The target is a coiled coil domain-containing protein from Betaproteobacteria, possibly just one domain of it. The binder is a nanobody.

Target: MSKHDDYTQAMKRQLDDLNEKMNALDAKAAEAKAEARDAYKAEVAKMRHQYKLAQTQFDKLKAAGEESWDKTVAEMDKIRDAFVHSFSYFKSQI

Starting nanobody: QVQLQESGGGLVQAGGSLRLSCAASGSISDIDVVGWYRQAPGKQREFVAISVYDITYYAGSVKGRFTISRDNAKNTVYLQMNSLEPEDTAVYYCNVFQGARDYWGQGTQVTVSA

Predicted complex (target, then binder):
Amino acid sequence: MSKHDDYTQAMKRQLDDLNEKMNALDAKAAEAKAEARDAYKAEVAKMRHQYKLAQTQFDKLKAAGEESWDKTVAEMDKIRDAFVHSFSYFKSQI
Amino acid sequence: QVQLQESGGGLVQAGGSLRLSCAASGSISDIDVVGWYRQAPGKQREFVAISVYDITYYAGSVKGRFTISRDNAKNTVYLQMNSLEPEDTAVYYCNVFQGARDYWGQGTQVTVSA
Repeated sequence: MSKHDDYTQAMKRQLDDLNEKMNALDAKAAEAKAEARDAYKAEVAKMRHQYKLAQTQFDKLKAAGEESWDKTVAEMDKIRDAFVHSFSYFKSQI
Repeated sequence: QVQLQESGGGLVQAGGSLRLSCAASGSISDIDVVGWYRQAPGKQREFVAISVYDITYYAGSVKGRFTISRDNAKNTVYLQMNSLEPEDTAVYYCNVFQGARDYWGQGTQVTVSA
């Protein structure tokens, strides 16, 4: 099993998991106080956009050749980390 | 179902350090969100720290002084608290978010005297 395949499988699992976690918290936040709902909706919208960016970058990763691999992984990590930080902020507020 | 038990709290003078531990009855892995929250008397519970995928996030009031870590092989979460201040006095709660559910411990008291 190549290092490329290992990274790709792990990243798919993380992105799928983060999306599921985001949806679970979004559902939980729908029961929140009215004063907080607009802020939560804005944060969920931001995270849904970040997820789309992550899916787009993941597609590039799956198509990356050897010469572009390291650069494509670095960008994937950056996008995933931004999603995780937004998720962690949202989790901390609920 | 995950049961959580905090330990390591106590009385310490300002400027001191404590290390909290949280033992879980079930498996904890990198995909699980682990965290610490605290509640001072007469106040709402507040966020302290979160870790997921080895990425950490801290409340501004503790950043640089507190460190969350975990040992998944031991199913244990830690909070290293340095440079403690009286304002850190609270009951500290371990939290695990797993399978879309929050699990909470019973809490451990930390008291920081001036």

The site spans two helical stretches of the target, roughly R13 to K28 and R80 to S92. Numbering is sequential along each chain and follows no antibody scheme. None of these binders has been made or tested; structures and binding effects alike are computed. Each design mutates the incumbent, the best nanobody so far.

## Design 1

Q: Binder Y57 rests against target S88 and Y89, while R101 has no stable partner. Does Y57Q with R101E favour binding or disfavour it?

A: It strongly disfavours predicted binding. The nanobody shifts, Q57 meets target V84, and binder F47 and I50 lose their hold around target K91 and S92, which may explain the cost.

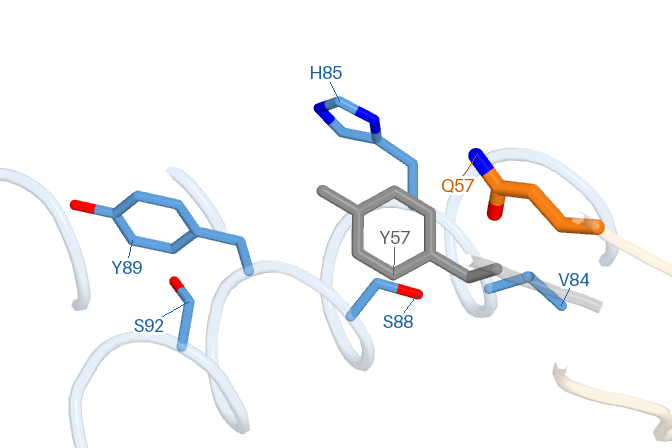
Y57Q near target V84, S88 and Y89, with the old side chain gray, the new one orange and target residues blue. The close-ups each come from a single predicted structure, whose polar contacts are dashed; the discussion ignores those that don't recur across predictions.

## Design 2

Q: Binder Y57 touches target S88 and Y89; D102 forms salt bridges with target K28 and K91. What is the predicted binding consequence of Y57F with D102Q?

A: Decline, a large one. No reliable pose emerges. Neutral glutamine cannot form those salt bridges, a plausible cause.

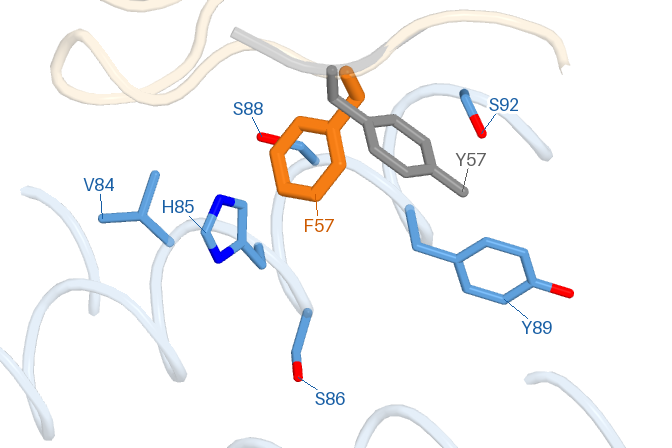
Y57F, overlaid on the incumbent's pose, near target S88 and Y89.

## Design 3

Q: Binder I50 touches target K91 and S92; I55, target D81, V84 and H85; Y57, target S88 and Y89; and F97, target L25 and K91. Do I50Y, I55R, Y57F and F97D push affinity up or down?

A: Far down, by prediction, with no trustworthy pose. Putting charges at two hydrophobic contacts may disrupt packing.

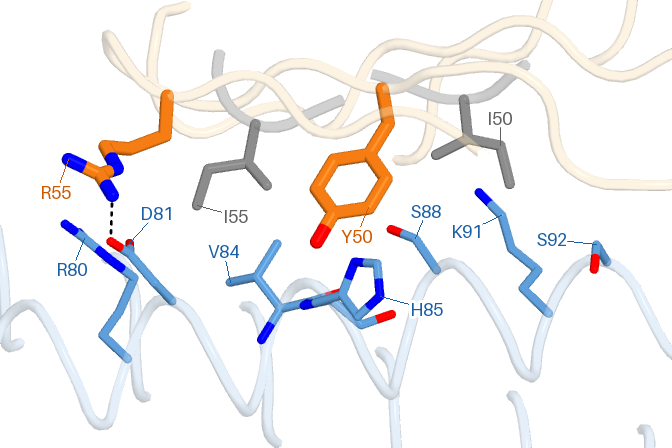
I50Y and I55R with target D81, V84, H85, K91 and S92.

## Design 4

Q: Binder T56 grazes target H85, and N95 hydrogen-bonds to target K91. Which way do T56S and N95S shift affinity?

A: Downward; predicted affinity drops sharply. S95 keeps the hydrogen bond, but the pose moves and binder F47 and I50 again lose contacts around target K91 and S92. Why such small changes move it is unclear.

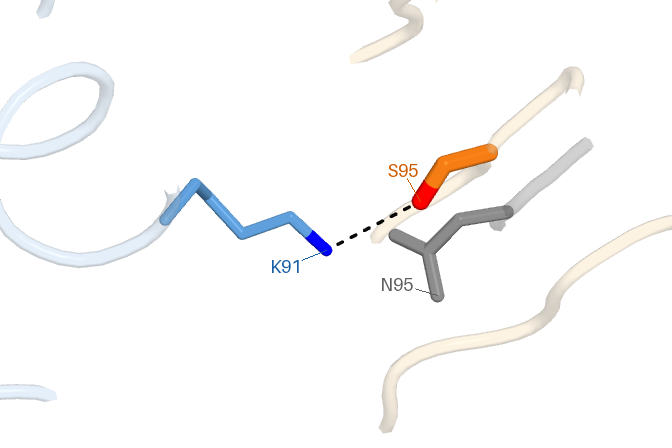
N95S beside target K91.

## Design 5

Q: Binder Y53 lies against target Q14, L18 and V84 and hydrogen-bonds to D17. Binder V33 touches target K21 and F87; Y57, target S88 and Y89; and N95, target K91. Do V33A, Y53F, Y57F and N95G favour binding?

A: They heavily disfavour it in the model, leaving the pose uncertain. Each trims a contacting side chain, so the losses may add up.

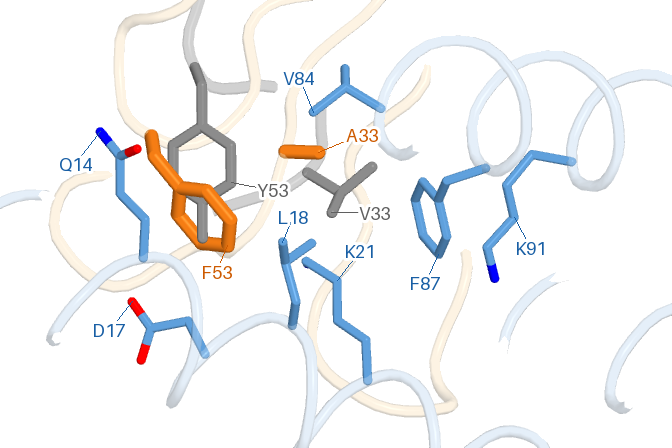
Y53F and V33A with target D17, L18, K21 and F87.

## Design 6

Q: Binder Y53 hydrogen-bonds to target D17, Y57 touches target S88 and Y89, A100 brushes target A24, and D102 pairs with target K28 and K91. What word describes the effect of Y53F, Y57S, A100P and D102N?

A: Decline, predicted to be steep. No pose is dependable; losing both the Y53 hydroxyl and the D102 charge could be responsible.

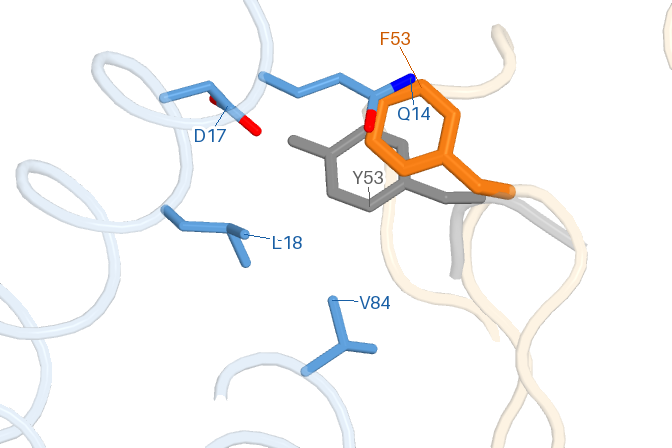
Y53F, overlaid on the incumbent's pose, near target Q14, D17 and L18.

## Design 7

Q: Binder T56 skims target H85, and Y57 meets target S88 and Y89. Do T56E and Y57L push affinity up or down?

A: Down, by a wide predicted margin. L57 settles against target V84 and H85, and binder Y37 hydrogen-bonds to target K91. The gains apparently cannot offset binder F47 and I50 letting go around target K91 and S92.

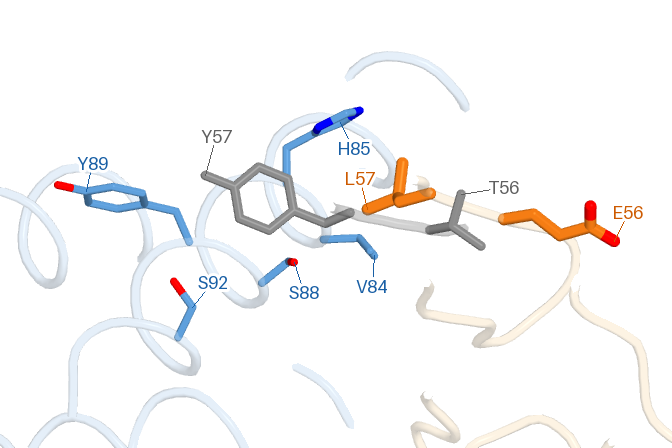
Y57L and T56E with target V84, H85, S88 and Y89.

## Design 8

Q: Binder N95 and D102 both engage target K91, and D102 also reaches target K28. In which direction do N95D and D102G shift affinity?

A: Steeply downward, the model predicts, without settling on a pose. An acid at 95 seemingly cannot substitute for the one at 102.

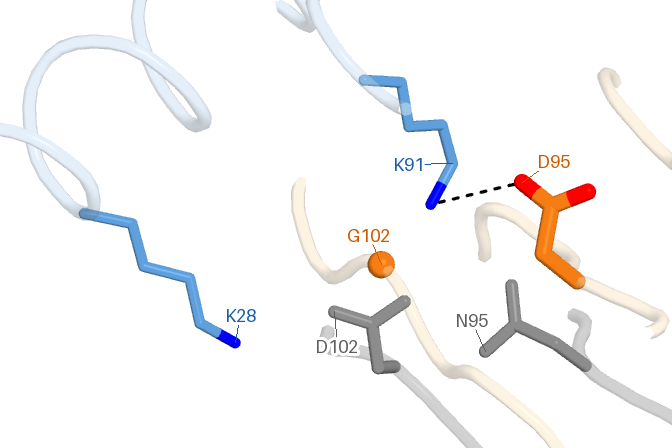
D102G and N95D with target K28 and K91.

## Design 9

Q: Binder I55 sits against target D81, V84 and H85, while D102 bridges target K28 and K91. Does I55H with D102T favour binding or disfavour it?

A: It greatly disfavours computed binding, and placement is uncertain. Altered packing and lost charge pairing may both contribute.

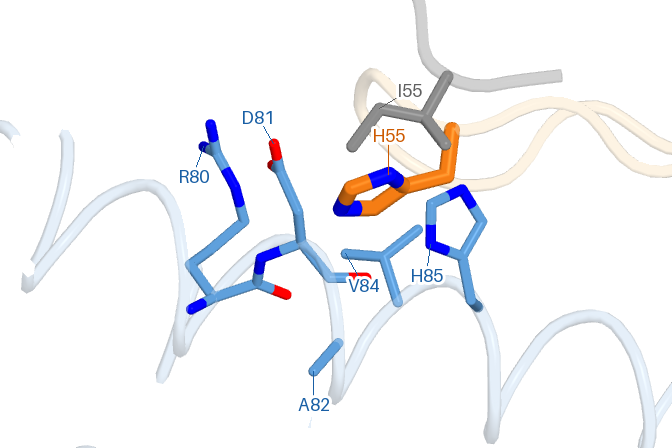
I55H, overlaid on the incumbent's pose, near target D81, V84 and H85.

## Design 10

Q: Binder N95 hydrogen-bonds to target K91, and D102 pairs with target K28 and K91. What follows from N95Q and D102N?

A: Decline. The predicted loss is large, with no credible pose. Both mutations look conservative, but a longer amide and a missing charge may suit the lysines poorly.

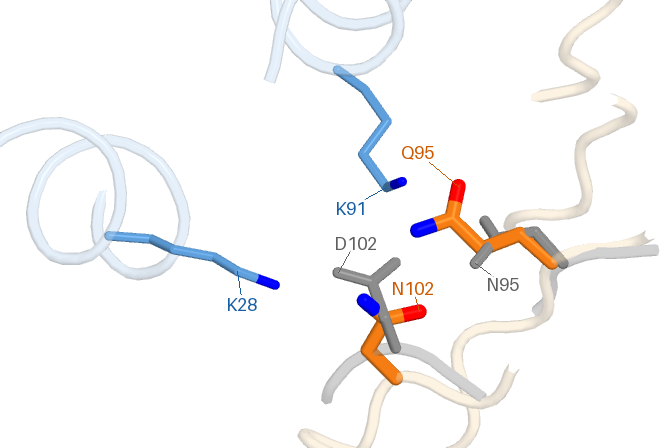
D102N and N95Q, overlaid on the incumbent's pose, with target K28 and K91.

## Design 11

Q: Binder Y53 contacts target Q14, D17, L18 and V84; I55 contacts target D81, V84 and H85. Would you expect Y53L and I55R to push affinity up or down?

A: Far down, in a prediction that yields no clear pose. Leucine cannot supply tyrosine's hydrogen bond, and arginine may be repelled by target R80.

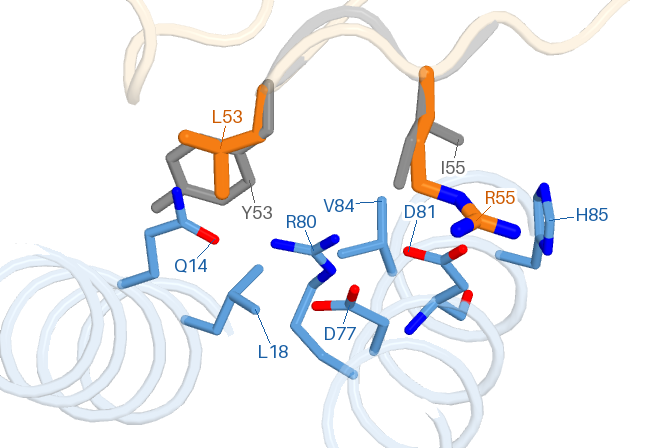
Y53L and I55R, overlaid on the incumbent's pose, near target L18, R80, D81 and V84.

## Design 12

Q: Binder T56 grazes target H85, Y57 touches target S88 and Y89, F97 touches target L25 and K91, and G99 has no lasting contact. Which way do T56P, Y57N, F97W and G99D shift affinity?

A: Upward; predicted affinity rises, and this becomes the incumbent. W97 spreads across target K21, A24, L25, F87 and K91. N57 retains target S88, while P56 and D99 have no steady partners. The larger ring, spanning both helices, plausibly helps, though no mutation is isolated.

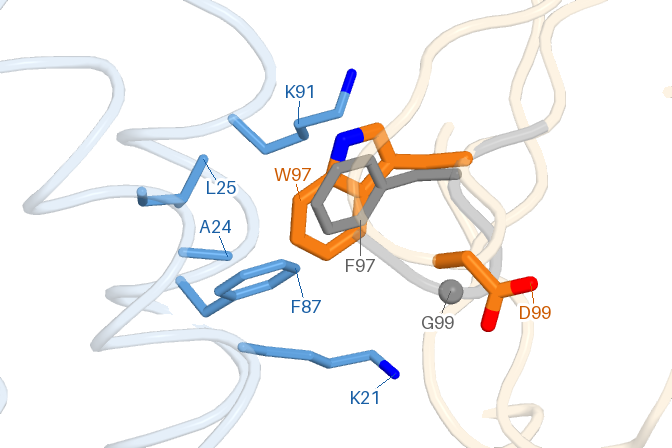
F97W and G99D with target K21, A24, L25, F87 and K91.

## Design 13

Q: Binder V33 touches target K21 and F87; Y53, target Q14, D17, L18 and V84; and N57, target S88. Binder R101 is unengaged. Do V33I, Y53D, N57E and R101P favour binding?

A: They strongly disfavour predicted binding, with no reliable pose. Aspartate at 53 removes the ring and probably repels target D17.

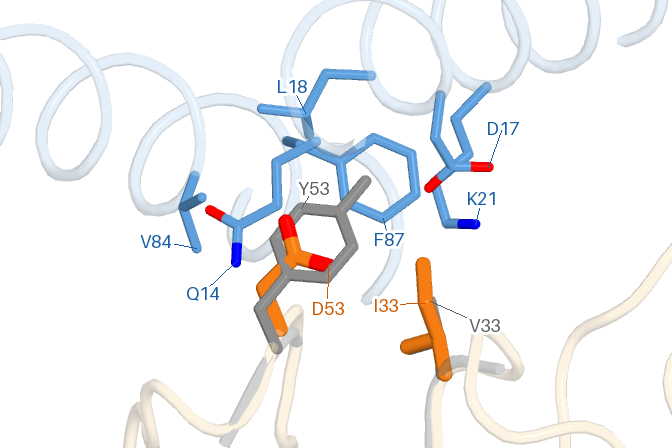
Y53D and V33I, overlaid on the incumbent's pose, near target D17, K21 and F87.

## Design 14

Q: Binder D30 lacks a stable contact. V52 meets target V84 and F87; I55, target R80 and V84; and D102, target K28 and K91. What word sums up D30A, V52W, I55T and D102Y?

A: Decline, computed to be severe, with the pose unresolved. Tryptophan may crowd the interface just as the salt bridges disappear.

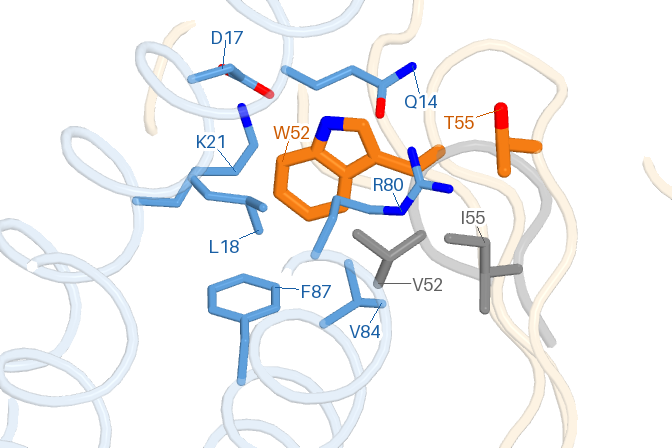
V52W and I55T with target R80, V84 and F87.

## Design 15

Q: Binder D30 is unengaged, and I31 touches target D17 while its backbone hydrogen-bonds to target K21. I50 meets target S88 and K91, and W97 covers the patch around target L25 and F87. Do D30T, I31E, I50M and W97G push affinity up or down?

A: Neither, it seems; predicted affinity is about level and the incumbent stays. M50 adds target S92, but G97 loses the ring's contacts and E31 sits near the like charge of target D17. The contacts do not explain this tolerance well.

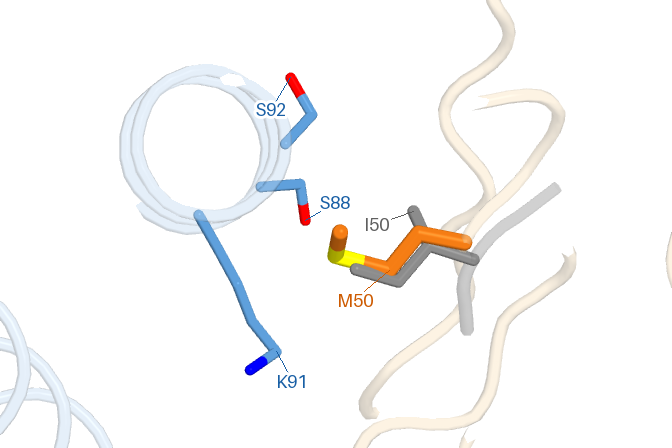
I50M with target S88, K91 and S92.

## Design 16

Q: Binder D30 has no steady partner, while D102 forms salt bridges with target K28 and K91. Which way do D30T and D102N shift affinity?

A: Downward; expected affinity falls greatly. N102 keeps only a hydrogen bond to target K91. Since T30 is also unengaged and appears in the tolerated Design 15, the charge lost at 102 is the likely cause.

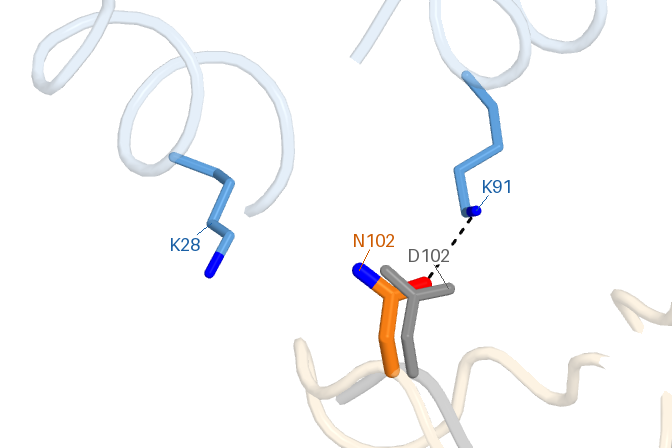
D102N with target K28 and K91.

## Design 17

Q: Binder Y53 engages target Q14, D17, L18 and V84, and D102 engages target K28 and K91. Does Y53L with D102S favour binding or disfavour it?

A: It sharply disfavours modelled binding, and no convincing pose appears. Polar anchors at two separate spots are probably lost together.

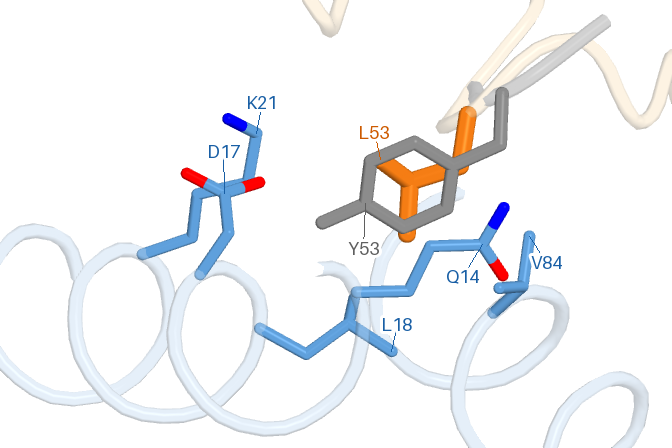
Y53L, overlaid on the incumbent's pose, near target Q14, D17 and L18.

## Design 18

Q: Binder I31 leans on target D17 and hydrogen-bonds through its backbone to target K21; Q98 has no lasting contact. What do I31S and Q98R bring?

A: Improvement in predicted binding, making this the incumbent. S31 keeps the backbone bond, and R98 finds no stable partner. A small polar residue may suit these charged surroundings, but the contacts do not reveal which mutation helps.

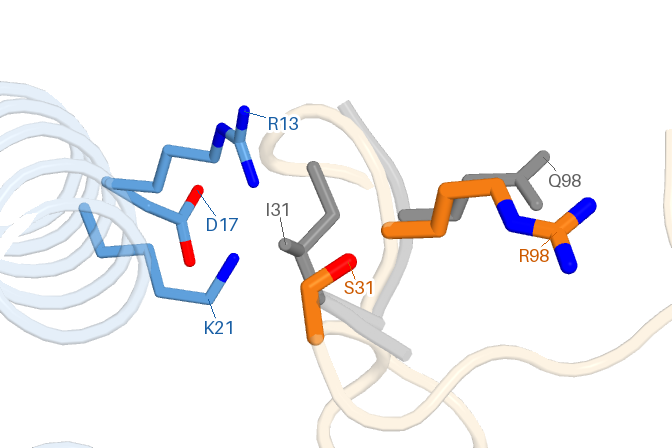
I31S and Q98R with target R13, D17 and K21.

## Design 19

Q: The backbone of binder S31 bonds to target K21. N57 touches target S88 and hydrogen-bonds to the backbone of target H85, W97 spans both helices, and A100 brushes target A24. Do S31I, N57F, W97G and A100S push affinity up or down?

A: Far down, by prediction, with no dependable pose. Design 15 tolerates W97G, so the loss probably also reflects the accompanying mutations, perhaps the removal of the N57 hydrogen bond.

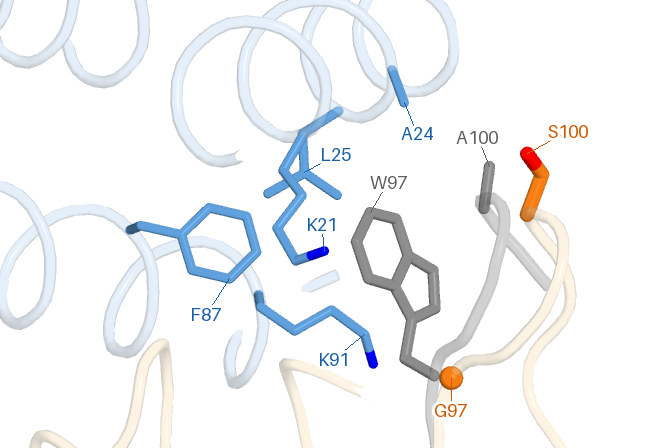
W97G and A100S, overlaid on the incumbent's pose, near target A24, L25 and F87.

## What the target wants

Design 18 is the best overall, with predicted binding far better than the start. It carries I31S, T56P, Y57N, F97W, Q98R and G99D.

Final nanobody: QVQLQESGGGLVQAGGSLRLSCAASGSISDSDVVGWYRQAPGKQREFVAISVYDIPNYAGSVKGRFTISRDNAKNTVYLQMNSLEPEDTAVYYCNVWRDARDYWGQGTQVTVSA

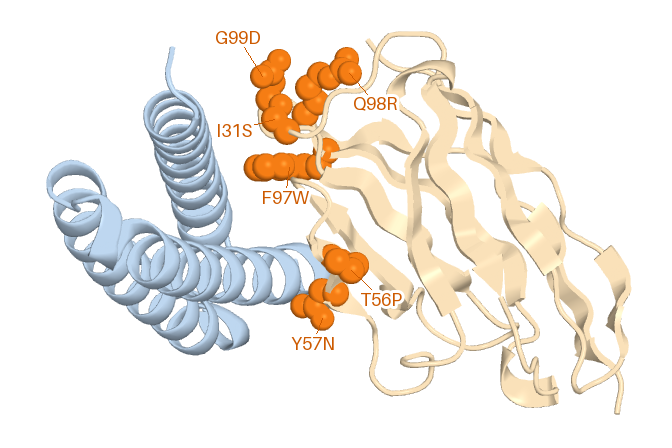
The final complex, with the target pale blue, the binder pale orange and side chains that differ from the start as orange spheres.

The predictions most clearly favour a negative charge at binder 102, paired with target K91. They also favour tyrosine at 53, packing against target Q14 and L18 and hydrogen-bonding to D17, and isoleucine at 55, against target R80, D81 and V84. Every design replacing one of these fares much worse, though always with other mutations present.

Hydrophobic binder V33, F47 and I50 supply further packing around target F87, S88, K91 and S92. The best design adds tryptophan at 97 across both helices, although one glycine variant holds level. It also has asparagine at 57 beside target H85 and S88, and serine at 31, whose backbone bonds to target K21.

The predictions argue against neutralising 102, stripping the ring or hydroxyl from 53, making 55 polar or charged, and combinations that pull binder F47 and I50 together away from target K91 and S92.